Engineer: The target is profilin-1 from Artemisia vulgaris. This site mixes greasy side chains with charged groups and exposed backbone. How does a binder cover the former without leaving the latter short of polar partners?
The target sequence: SWQTYVDDHLMCDIEGTGQHLTSAAIFGTDGTVWAKSASFPEFKPNEIDAIIKEFNEAGQLAPTGLFLGGAKYMVIQGEAGAVIRGKKGAGGICIKKTGQAMVFGIYDEPVAPGQCNMVVERLGDYLLDQGM
The starting design, an 88-residue minibinder: ELSEEARKRYLEFRKKLDEIAAEVLGGGYSSPDNEAYYKAWDYLPVLIEKEDLWEEVYEAISKMSDEELEKILEELRKLLEEEKKKRQ

Folding the sequences together gives this model.
């Protein structure tokens, strides 16, 4: 199930470090929620629409910020149409788009940006390999 | 929301920061696990003296003069060079 991907592959212990993402979710590319952790922020439809627009045409969020659950992330890097990486203080967000899904991971200290990015993007790559 | 002019100033800063990152860290500067690149973003609030106002970095950058921005960019270059050496 999609909830199993969130619970077992996104919210799990990161590489034996004892660390975990703060929250995670998987959305369809149409903006519908397929699964989310209990901790995932209460988001607004316009926040998700803006993320979808960024995947469709990169460069929209860099000068304005990425908003999710009322939190603002600076968009610092990404791969056009595939990945958005944002930062908020020592924490941040990674969003990986596949053919049908968007995989979200949110982290705070002591999780490092690279840990979150790799967990999220690895699941996204796996889904792409499965034709998703 | 930033004005059109403020957005342009911020995007110009971003372009220059990325050029510096590419020069110092190489073509892999944007990899998902490049900690030195991520550290540049940790230094910005300190360099612009807004340590507790992370969310206002966009506005702060957009209001700076060209001379102030060039000074910030040069400091970031030095910090990126230091971060690269620490990870060797």
């Amino acid at each position: 199930s999609w909830q199993t991907y969130v619970d077992d592959h996104l919210m799990c212990d990161i590489e034996g470090t004892g660390q975990h993402l703060t929250s995670a979710a998987i959305f369809g590319t149409d903006g519908t929620v397929w699964a989310k952790s209990a901790s995932f922020p209460e988001f607004k439809p316009n926040e998700i629409d803006a993320i979808i627009k960024e995947f469709n045409e990169a460069g929209q969020l860099a000068p304005t910020g990425l908003f999710l659950g009322g939190a603002k992330y600076m968009v610092i890097q990404g791969e056009a149409g595939a990945v958005i990486r944002g930062k908020k203080g020592a924490g941040g967000i990674c969003i990986k788009k596949t053919g049908q899904a968007m995989v979200f991971g949110i982290y705070d200290e002591p999780v490092a940006p690279g840990q979150c990015n790799m967990v999220v993007e690895r699941l996204g790559d796996y889904l792409l390999d499965q034709g998703m | 929301e930033l004005s059109e002019e403020a957005r342009k100033r911020y995007l110009e800063f971003r372009k220059k920061l990325d050029e510096i990152a590419a020069e110092v860290l190489g073509g892999g500067y944007s990899s998902p696990d490049n900690e030195a690149y991520y550290k540049a973003w940790d230094y910005l609030p300190v360099l612009i003296e807004k340590e507790d106002l992370w969310e206002e970095v966009y506005e702060a950058i957009s209001k700076m003069s060209d001379e102030e921005l060039e000074k910030i960019l040069e400091e970031l270059r030095k910090l990126l060079e230091e971060e690269k050496k620490k990870r060797q």

Analyst: We can compare mutations against the current lead, initially that design. All structures and binding effects here are computed, and none has been tested experimentally.

Engineer: The first step puts tyrosine in place of the binder's Leu2, in a loop, and arginine in place of Glu55, in helix 3. The originals graze target Pro63 and Lys72, respectively. Is predicted binding up, down or flat?

Analyst: Down. Tyr2 finds no steady partner, Arg55 only grazes Lys72, and binder Val57 and Tyr58 lose contacts. Charge repulsion from Lys72 may contribute, but neither mutation is isolated.

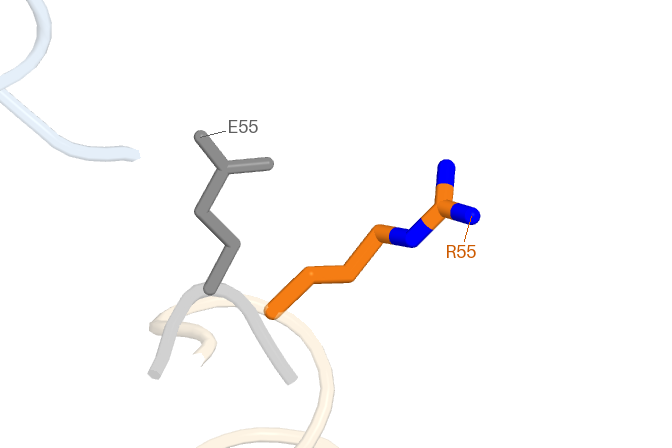
Arginine in place of Glu55, with the old binder overlaid on the new pose, old side chain gray and new orange; target residues, blue in close-ups, are too distant to appear. Each close-up shows one of several predicted models, with close polar atoms joined by dashes; a bond that most other predictions lack is treated as absent in the text.

Engineer: Next, glutamate in place of loop residue Asp33, which brushes target Gly114, and tyrosine in place of helix 2's Trp41, which lies against target Met74, Ile76 and Lys87. Is complex formation favoured or disfavoured?

Analyst: Disfavoured, in the model. The binder shifts, Glu33 has no stable contact, and Tyr41 keeps only Met74 and Ile76. The smaller ring may cover this patch less well.

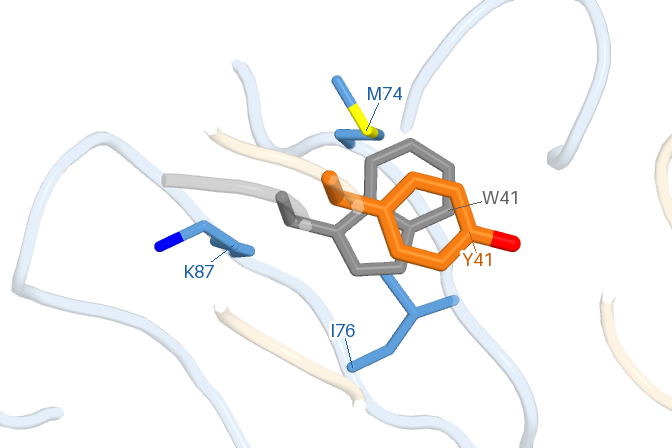
Tyrosine in place of Trp41, with target Met74, Ile76 and Lys87.

Engineer: Helix 2's Tyr38 rests on target Ile76, Lys87 and Pro113 and hydrogen-bonds to Asn117. What's the predicted outcome of lysine in its place?

Analyst: A large reduction, with no reliable pose. Lysine probably cannot replace a ring that supplies both broad packing and a hydroxyl.

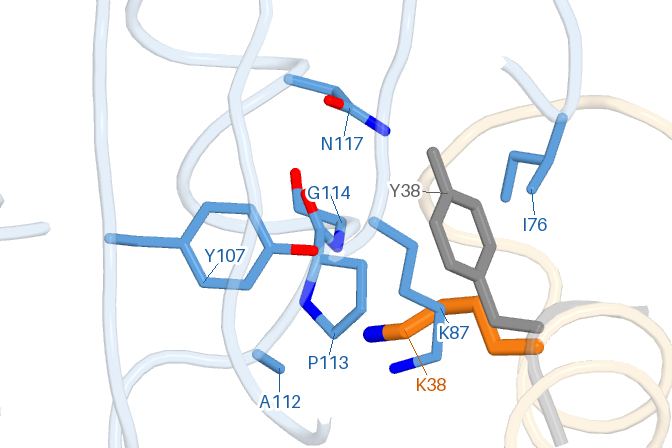
Lysine in place of Tyr38, overlaid on the earlier pose, with target Ile76, Lys87, Pro113 and Asn117.

Engineer: Helix 1's Arg14 touches target Ile76 and hydrogen-bonds to the backbone of Val75 and Ile76. If leucine in its place were the only change, would predicted binding stay the same?

Analyst: No, it would decrease. Leu14 merely grazes target Ala62, and binder Tyr58 loses contacts. Leucine's side chain cannot donate hydrogen bonds, a likely cause.

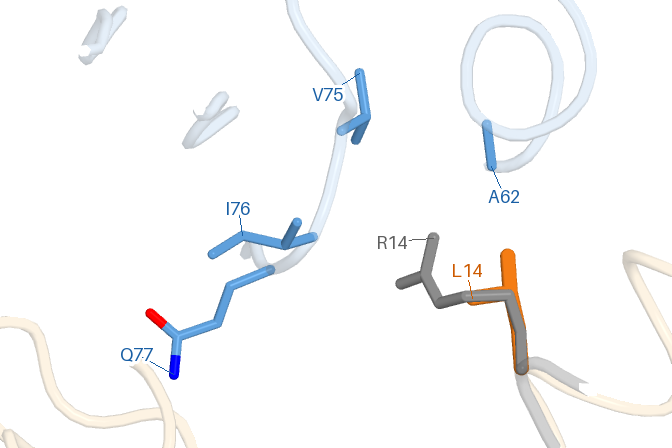
Leucine in place of Arg14, with target Ala62, Val75 and Ile76.

Engineer: Now valine in place of Tyr38, with phenylalanine in place of helix 3's Tyr58. Tyr58 covers the target's Ala62 to Gly65 loop, Lys72 and Met74, and hydrogen-bonds to the backbone of Ala62 and Val75. Up, down or flat?

Analyst: Sharply down in the prediction, and the pose is uncertain. Both hydroxyls and one ring disappear, so either mutation could be responsible.

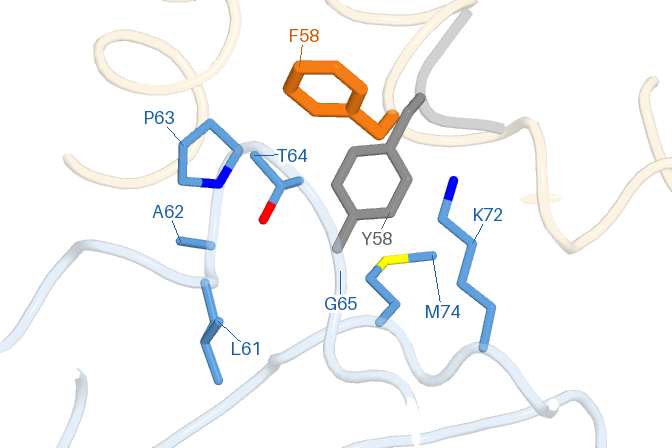
Phenylalanine in place of Tyr58, with target Ala62, Pro63, Lys72 and Met74.

Engineer: Does tyrosine in place of helix 1's Leu11, which touches target Pro63, together with leucine in place of Tyr58, favour or disfavour the complex?

Analyst: The pair is predicted to disfavour it. Tyr11 makes no lasting contact and Leu58 hardly reaches Pro63. A new salt bridge from binder Glu55 to target Lys72 apparently cannot make up for the lost packing and hydrogen bonds.

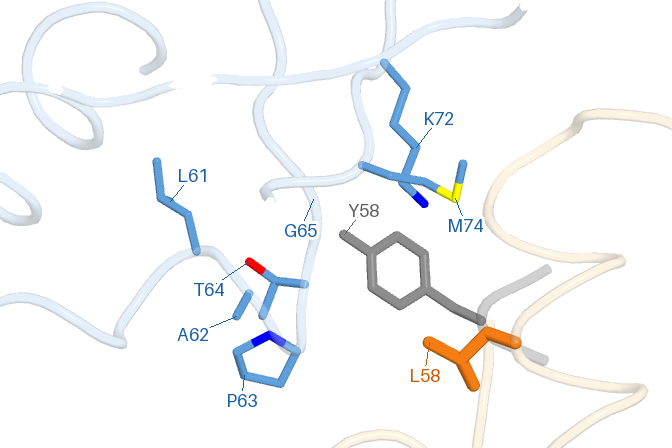
Leucine in place of Tyr58, with target Ala62, Pro63, Lys72 and Met74.

Engineer: Helix 1's Tyr10 sits on target Ala62 and Pro63, while helix 2's Asp42 forms a salt bridge with target Lys87. What comes of arginine in place of Tyr10 and serine in place of Asp42?

Analyst: A large predicted reduction, without a dependable pose. Losing the ring, the charge pairing or both could explain it.

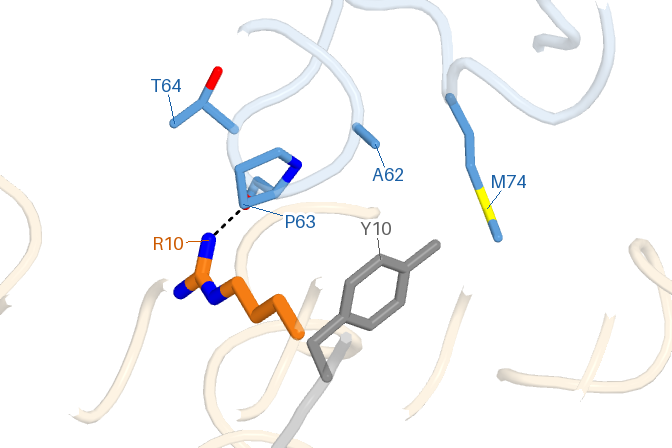
Arginine in place of Tyr10, with target Ala62 and Pro63.

Engineer: With only glutamate in place of Arg14, the donor to the target's backbone, would binding hold steady?

Analyst: No, it is expected to fall steeply, and no convincing pose emerges. A carboxylate cannot donate to backbone carbonyls and probably repels them.

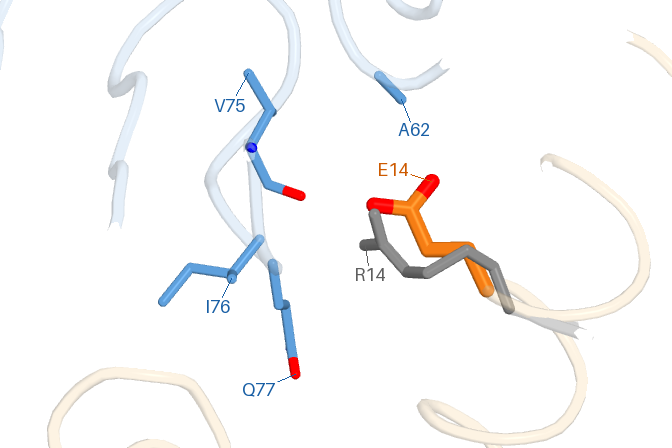
Glutamate in place of Arg14, with target Val75, Ile76 and Gln77.

Engineer: Combine leucine in place of Arg14 with tyrosine in place of Trp41, both beside target Ile76. Up, down or flat?

Analyst: Down, by prediction. Tyr41 retains Met74, Ile76 and Lys87, but Leu14 again just brushes target Ala62. Leucine alone also falls behind, so the tyrosine need not be to blame.

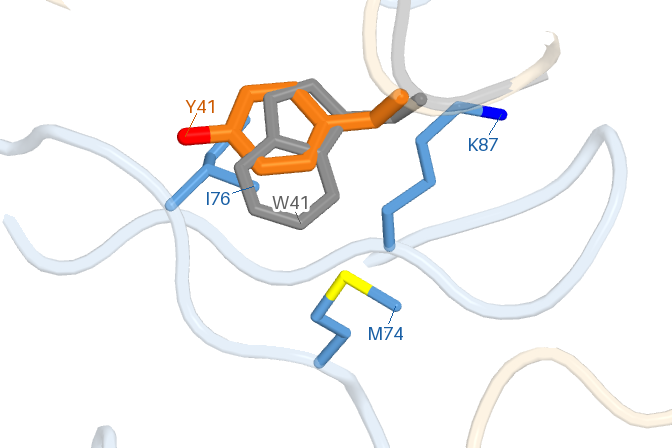
Tyrosine in place of Trp41, with target Met74, Ile76 and Lys87.

Engineer: The binder's loop residue Pro32 leans on target Arg85 and Asn117, and its backbone hydrogen-bonds to Asn117. Is the complex favoured or disfavoured by glycine in its place?

Analyst: Favoured, in the model, making this the current lead. Gly32 gives up the packing but keeps the hydrogen bond. Binder Tyr29 now touches target Gln77, and binder Tyr37 switches its hydrogen bond from Ile76's backbone to Gln77's. Added flexibility may let the loop settle better.

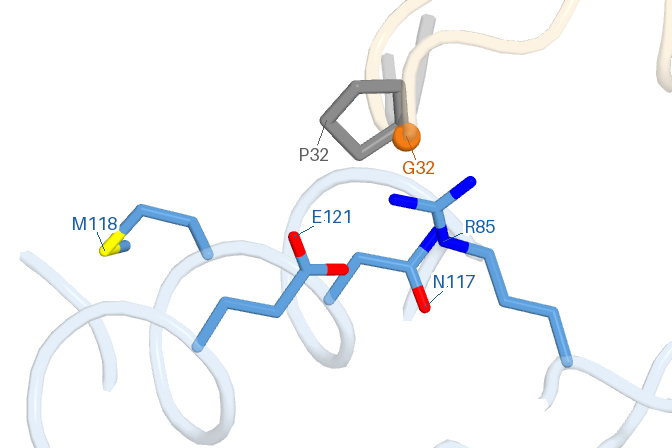
Glycine in place of Pro32, with target Arg85 and Asn117.

Engineer: Keeping Gly32, what's the outcome of tryptophan in place of Arg14, which bonds to the target's backbone?

Analyst: A large reduction in predicted binding. Trp14 lies against target Ala62, Val75, Ile76 and Gln77, yet makes neither of arginine's hydrogen bonds. Extra packing seems a poor substitute.

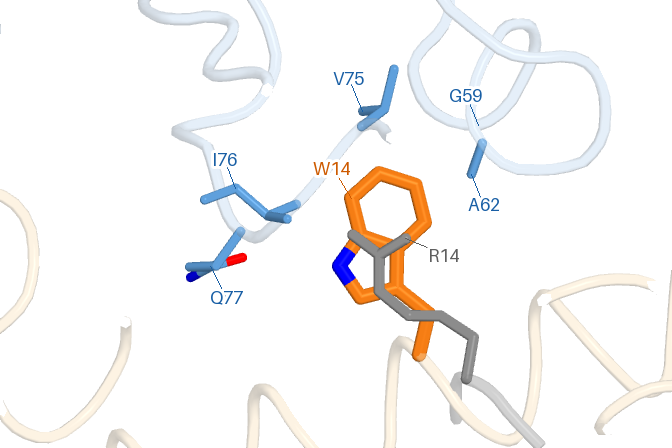
Tryptophan in place of Arg14, with target Ala62, Val75, Ile76 and Gln77.

Engineer: Loop residue Ser30 touches target Gln77, and its backbone hydrogen-bonds to Arg85. With glycine in place of Ser30 and tryptophan in place of Arg14, would binding match the current lead's?

Analyst: No, it is predicted to drop heavily, with no trustworthy pose. Tryptophan is costly by itself, so glycine's share is unclear.

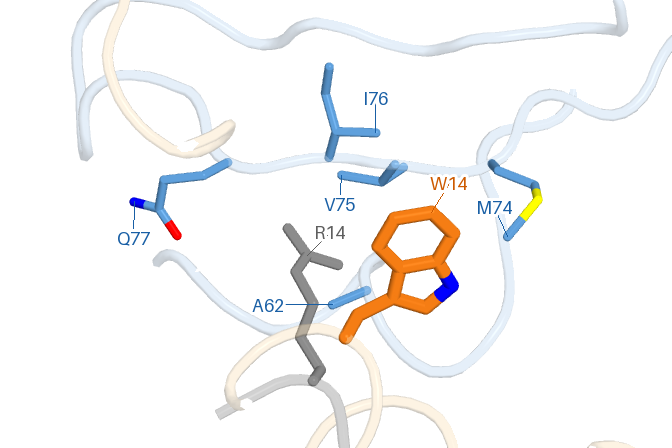
Tryptophan in place of Arg14, overlaid on the earlier pose, with target Val75, Ile76 and Gln77.

Engineer: Helix 3's Trp54 contacts target Met74 and Gly89. With phenylalanine in its place, is binding up, down or flat?

Analyst: Far down, as modelled. Phe54 still touches Met74 and reaches target Lys88, while binder Ser30 loses Gln77. The larger ring may fit better, but the contacts hardly explain so big a loss.

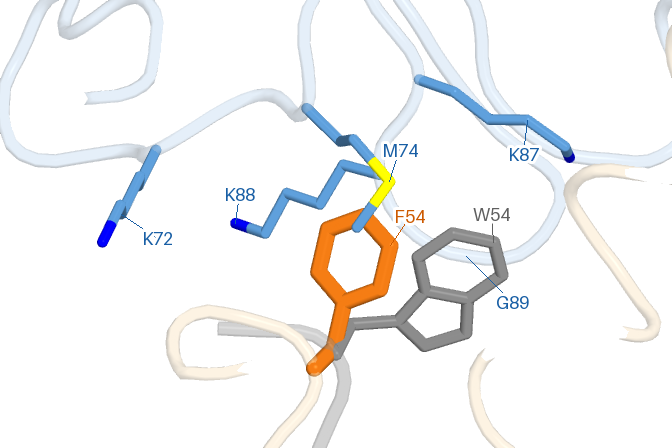
Phenylalanine in place of Trp54, with target Met74, Lys88 and Gly89.

Engineer: Helix 1's Asp18 only skims target Gln77. Does asparagine in its place favour or disfavour the complex?

Analyst: The prediction strongly disfavours it. Asn18 gains a hydrogen bond to Gln77, but the binder shifts: its Tyr10 and Leu11 leave target Pro63, and Arg14 loses its bond to Ile76. The new bond seems to come at the expense of helix 1's seating.

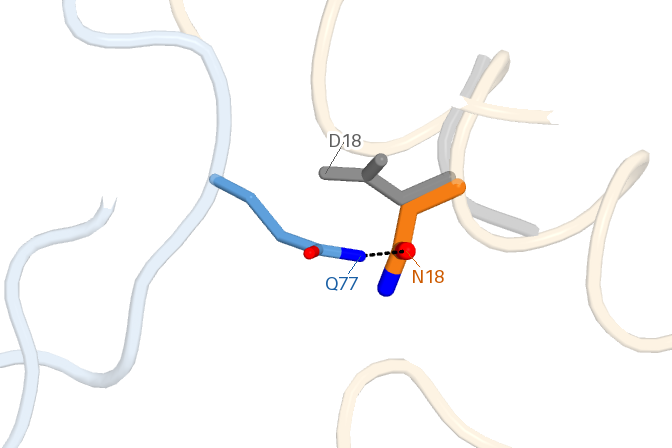
Asparagine in place of Asp18, with the old binder overlaid on the new pose, beside target Gln77.

Engineer: What's the outcome of just glycine in place of Ser30, the neighbour of target Gln77 and Arg85?

Analyst: A large predicted reduction. Gly30 scarcely touches either, and binder Tyr29 and Tyr37 lose their recently gained Gln77 contacts. Serine may hold the loop in shape.

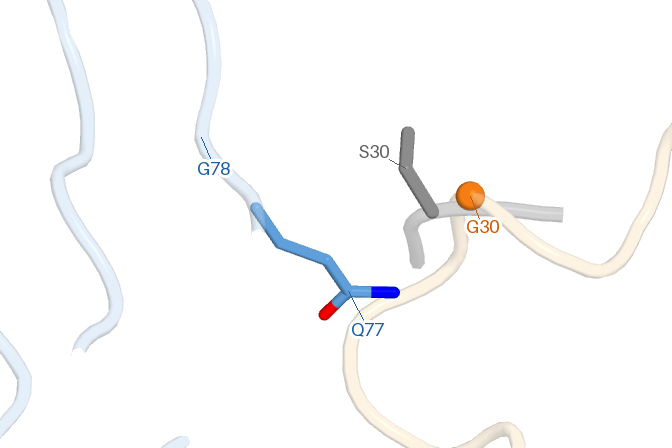
Glycine in place of Ser30, with target Gln77 and Gly78.

Engineer: Pair glycine in place of Ser30 with aspartate in place of Glu55, which grazes target Lys72. Would binding equal the current lead's?

Analyst: No, the computed decrease is large. Asp55 still only grazes Lys72. Gly30 keeps the backbone bond to target Arg85 this time, but packing on Gln77 is lost again, suggesting that the bond alone is insufficient.

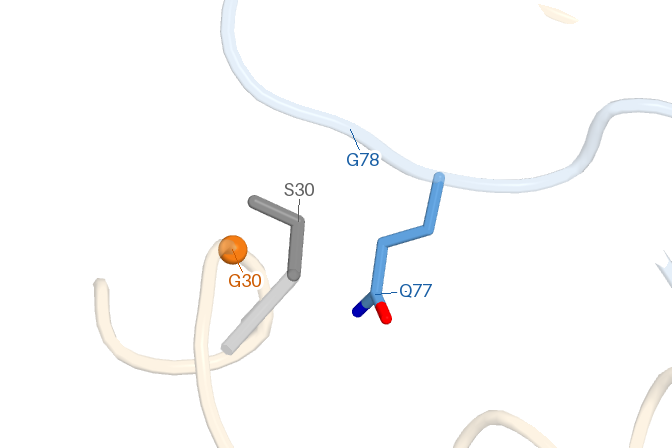
Glycine in place of Ser30, with target Gln77 and Gly78.

Engineer: Now lysine in place of helix 1's Arg7, which rests on target Pro63, plus aspartate in place of Glu55, near target Lys72. Up, down or flat?

Analyst: Up, in the prediction, and both mutations join Gly32 in the current lead. Lys7 still rests on Pro63 and Asp55 stays marginal. The contacts don't explain the gain, and neither mutation can be credited alone.

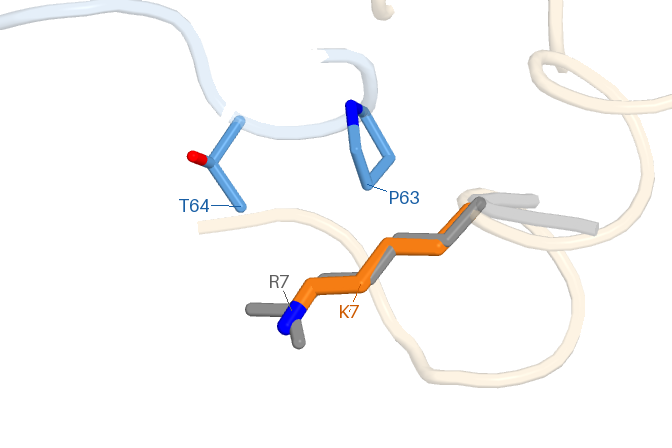
Lysine in place of Arg7, with target Pro63 and Thr64.

Engineer: Take phenylalanine in place of Tyr10, on target Ala62 and Pro63, and tryptophan in place of Ser30, by target Gln77 and Arg85. Favoured or disfavoured?

Analyst: Strongly disfavoured, as computed. Phe10 just brushes Ala62. Trp30 lies against Gln77 and Arg85 without the backbone bond, and binder Gly32 loses its bond to target Asn117. Bulk may distort the loop, though either mutation could contribute.

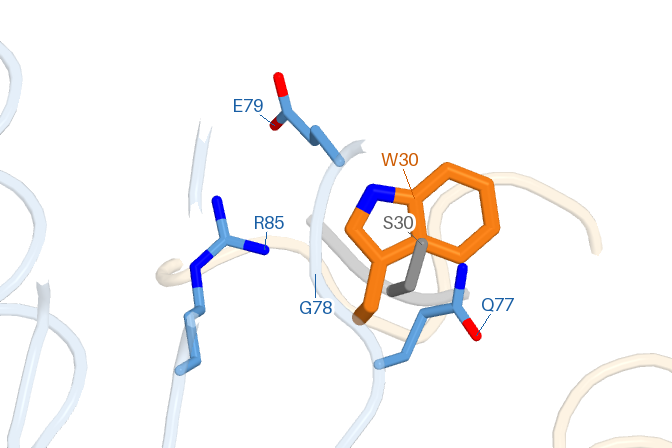
Tryptophan in place of Ser30, with target Gln77 and Arg85.

Engineer: Which design is best overall?

Analyst: The one carrying Lys7, Gly32 and Asp55. It has a confidently modelled interface and is predicted to bind far better than the start.
Its sequence: ELSEEAKKRYLEFRKKLDEIAAEVLGGGYSSGDNEAYYKAWDYLPVLIEKEDLWDEVYEAISKMSDEELEKILEELRKLLEEEKKKRQ

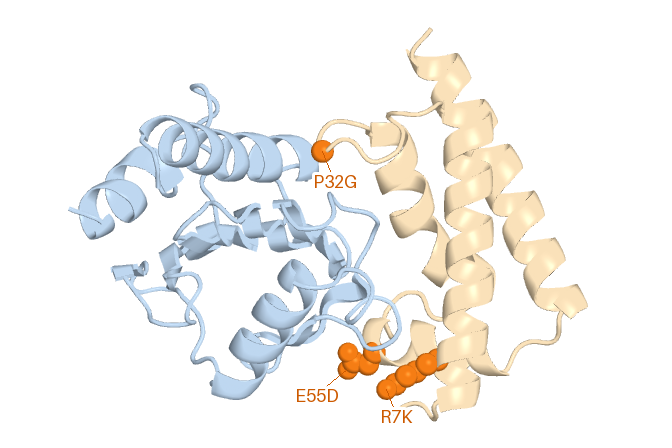
The final complex, target pale blue and binder pale orange, with side chains that differ from the start as orange spheres.

Engineer: So what does this target want from a binder?

Analyst: The predictions favour aromatic cover combined with well-placed hydrogen bonds. Binder Tyr38 spans target Ile76, Lys87 and Pro113 while bonding to Asn117, and Trp54 covers Met74. Binder Arg14 supplies donors to the backbone of target Val75 and Ile76. In the binder's loop, they favour serine at 30 and glycine at 32.

Binder Tyr10, Trp41, Asp42 and Tyr58 also look worth keeping, for packing, a salt bridge to target Lys87 and backbone hydrogen bonds, though each changes only alongside another mutation. The predictions argue against greasy or acidic replacements at 14, lysine at 38, a smaller ring at 54, glycine at 30, and asparagine at 18, where one new bond accompanies a shift of the whole binder.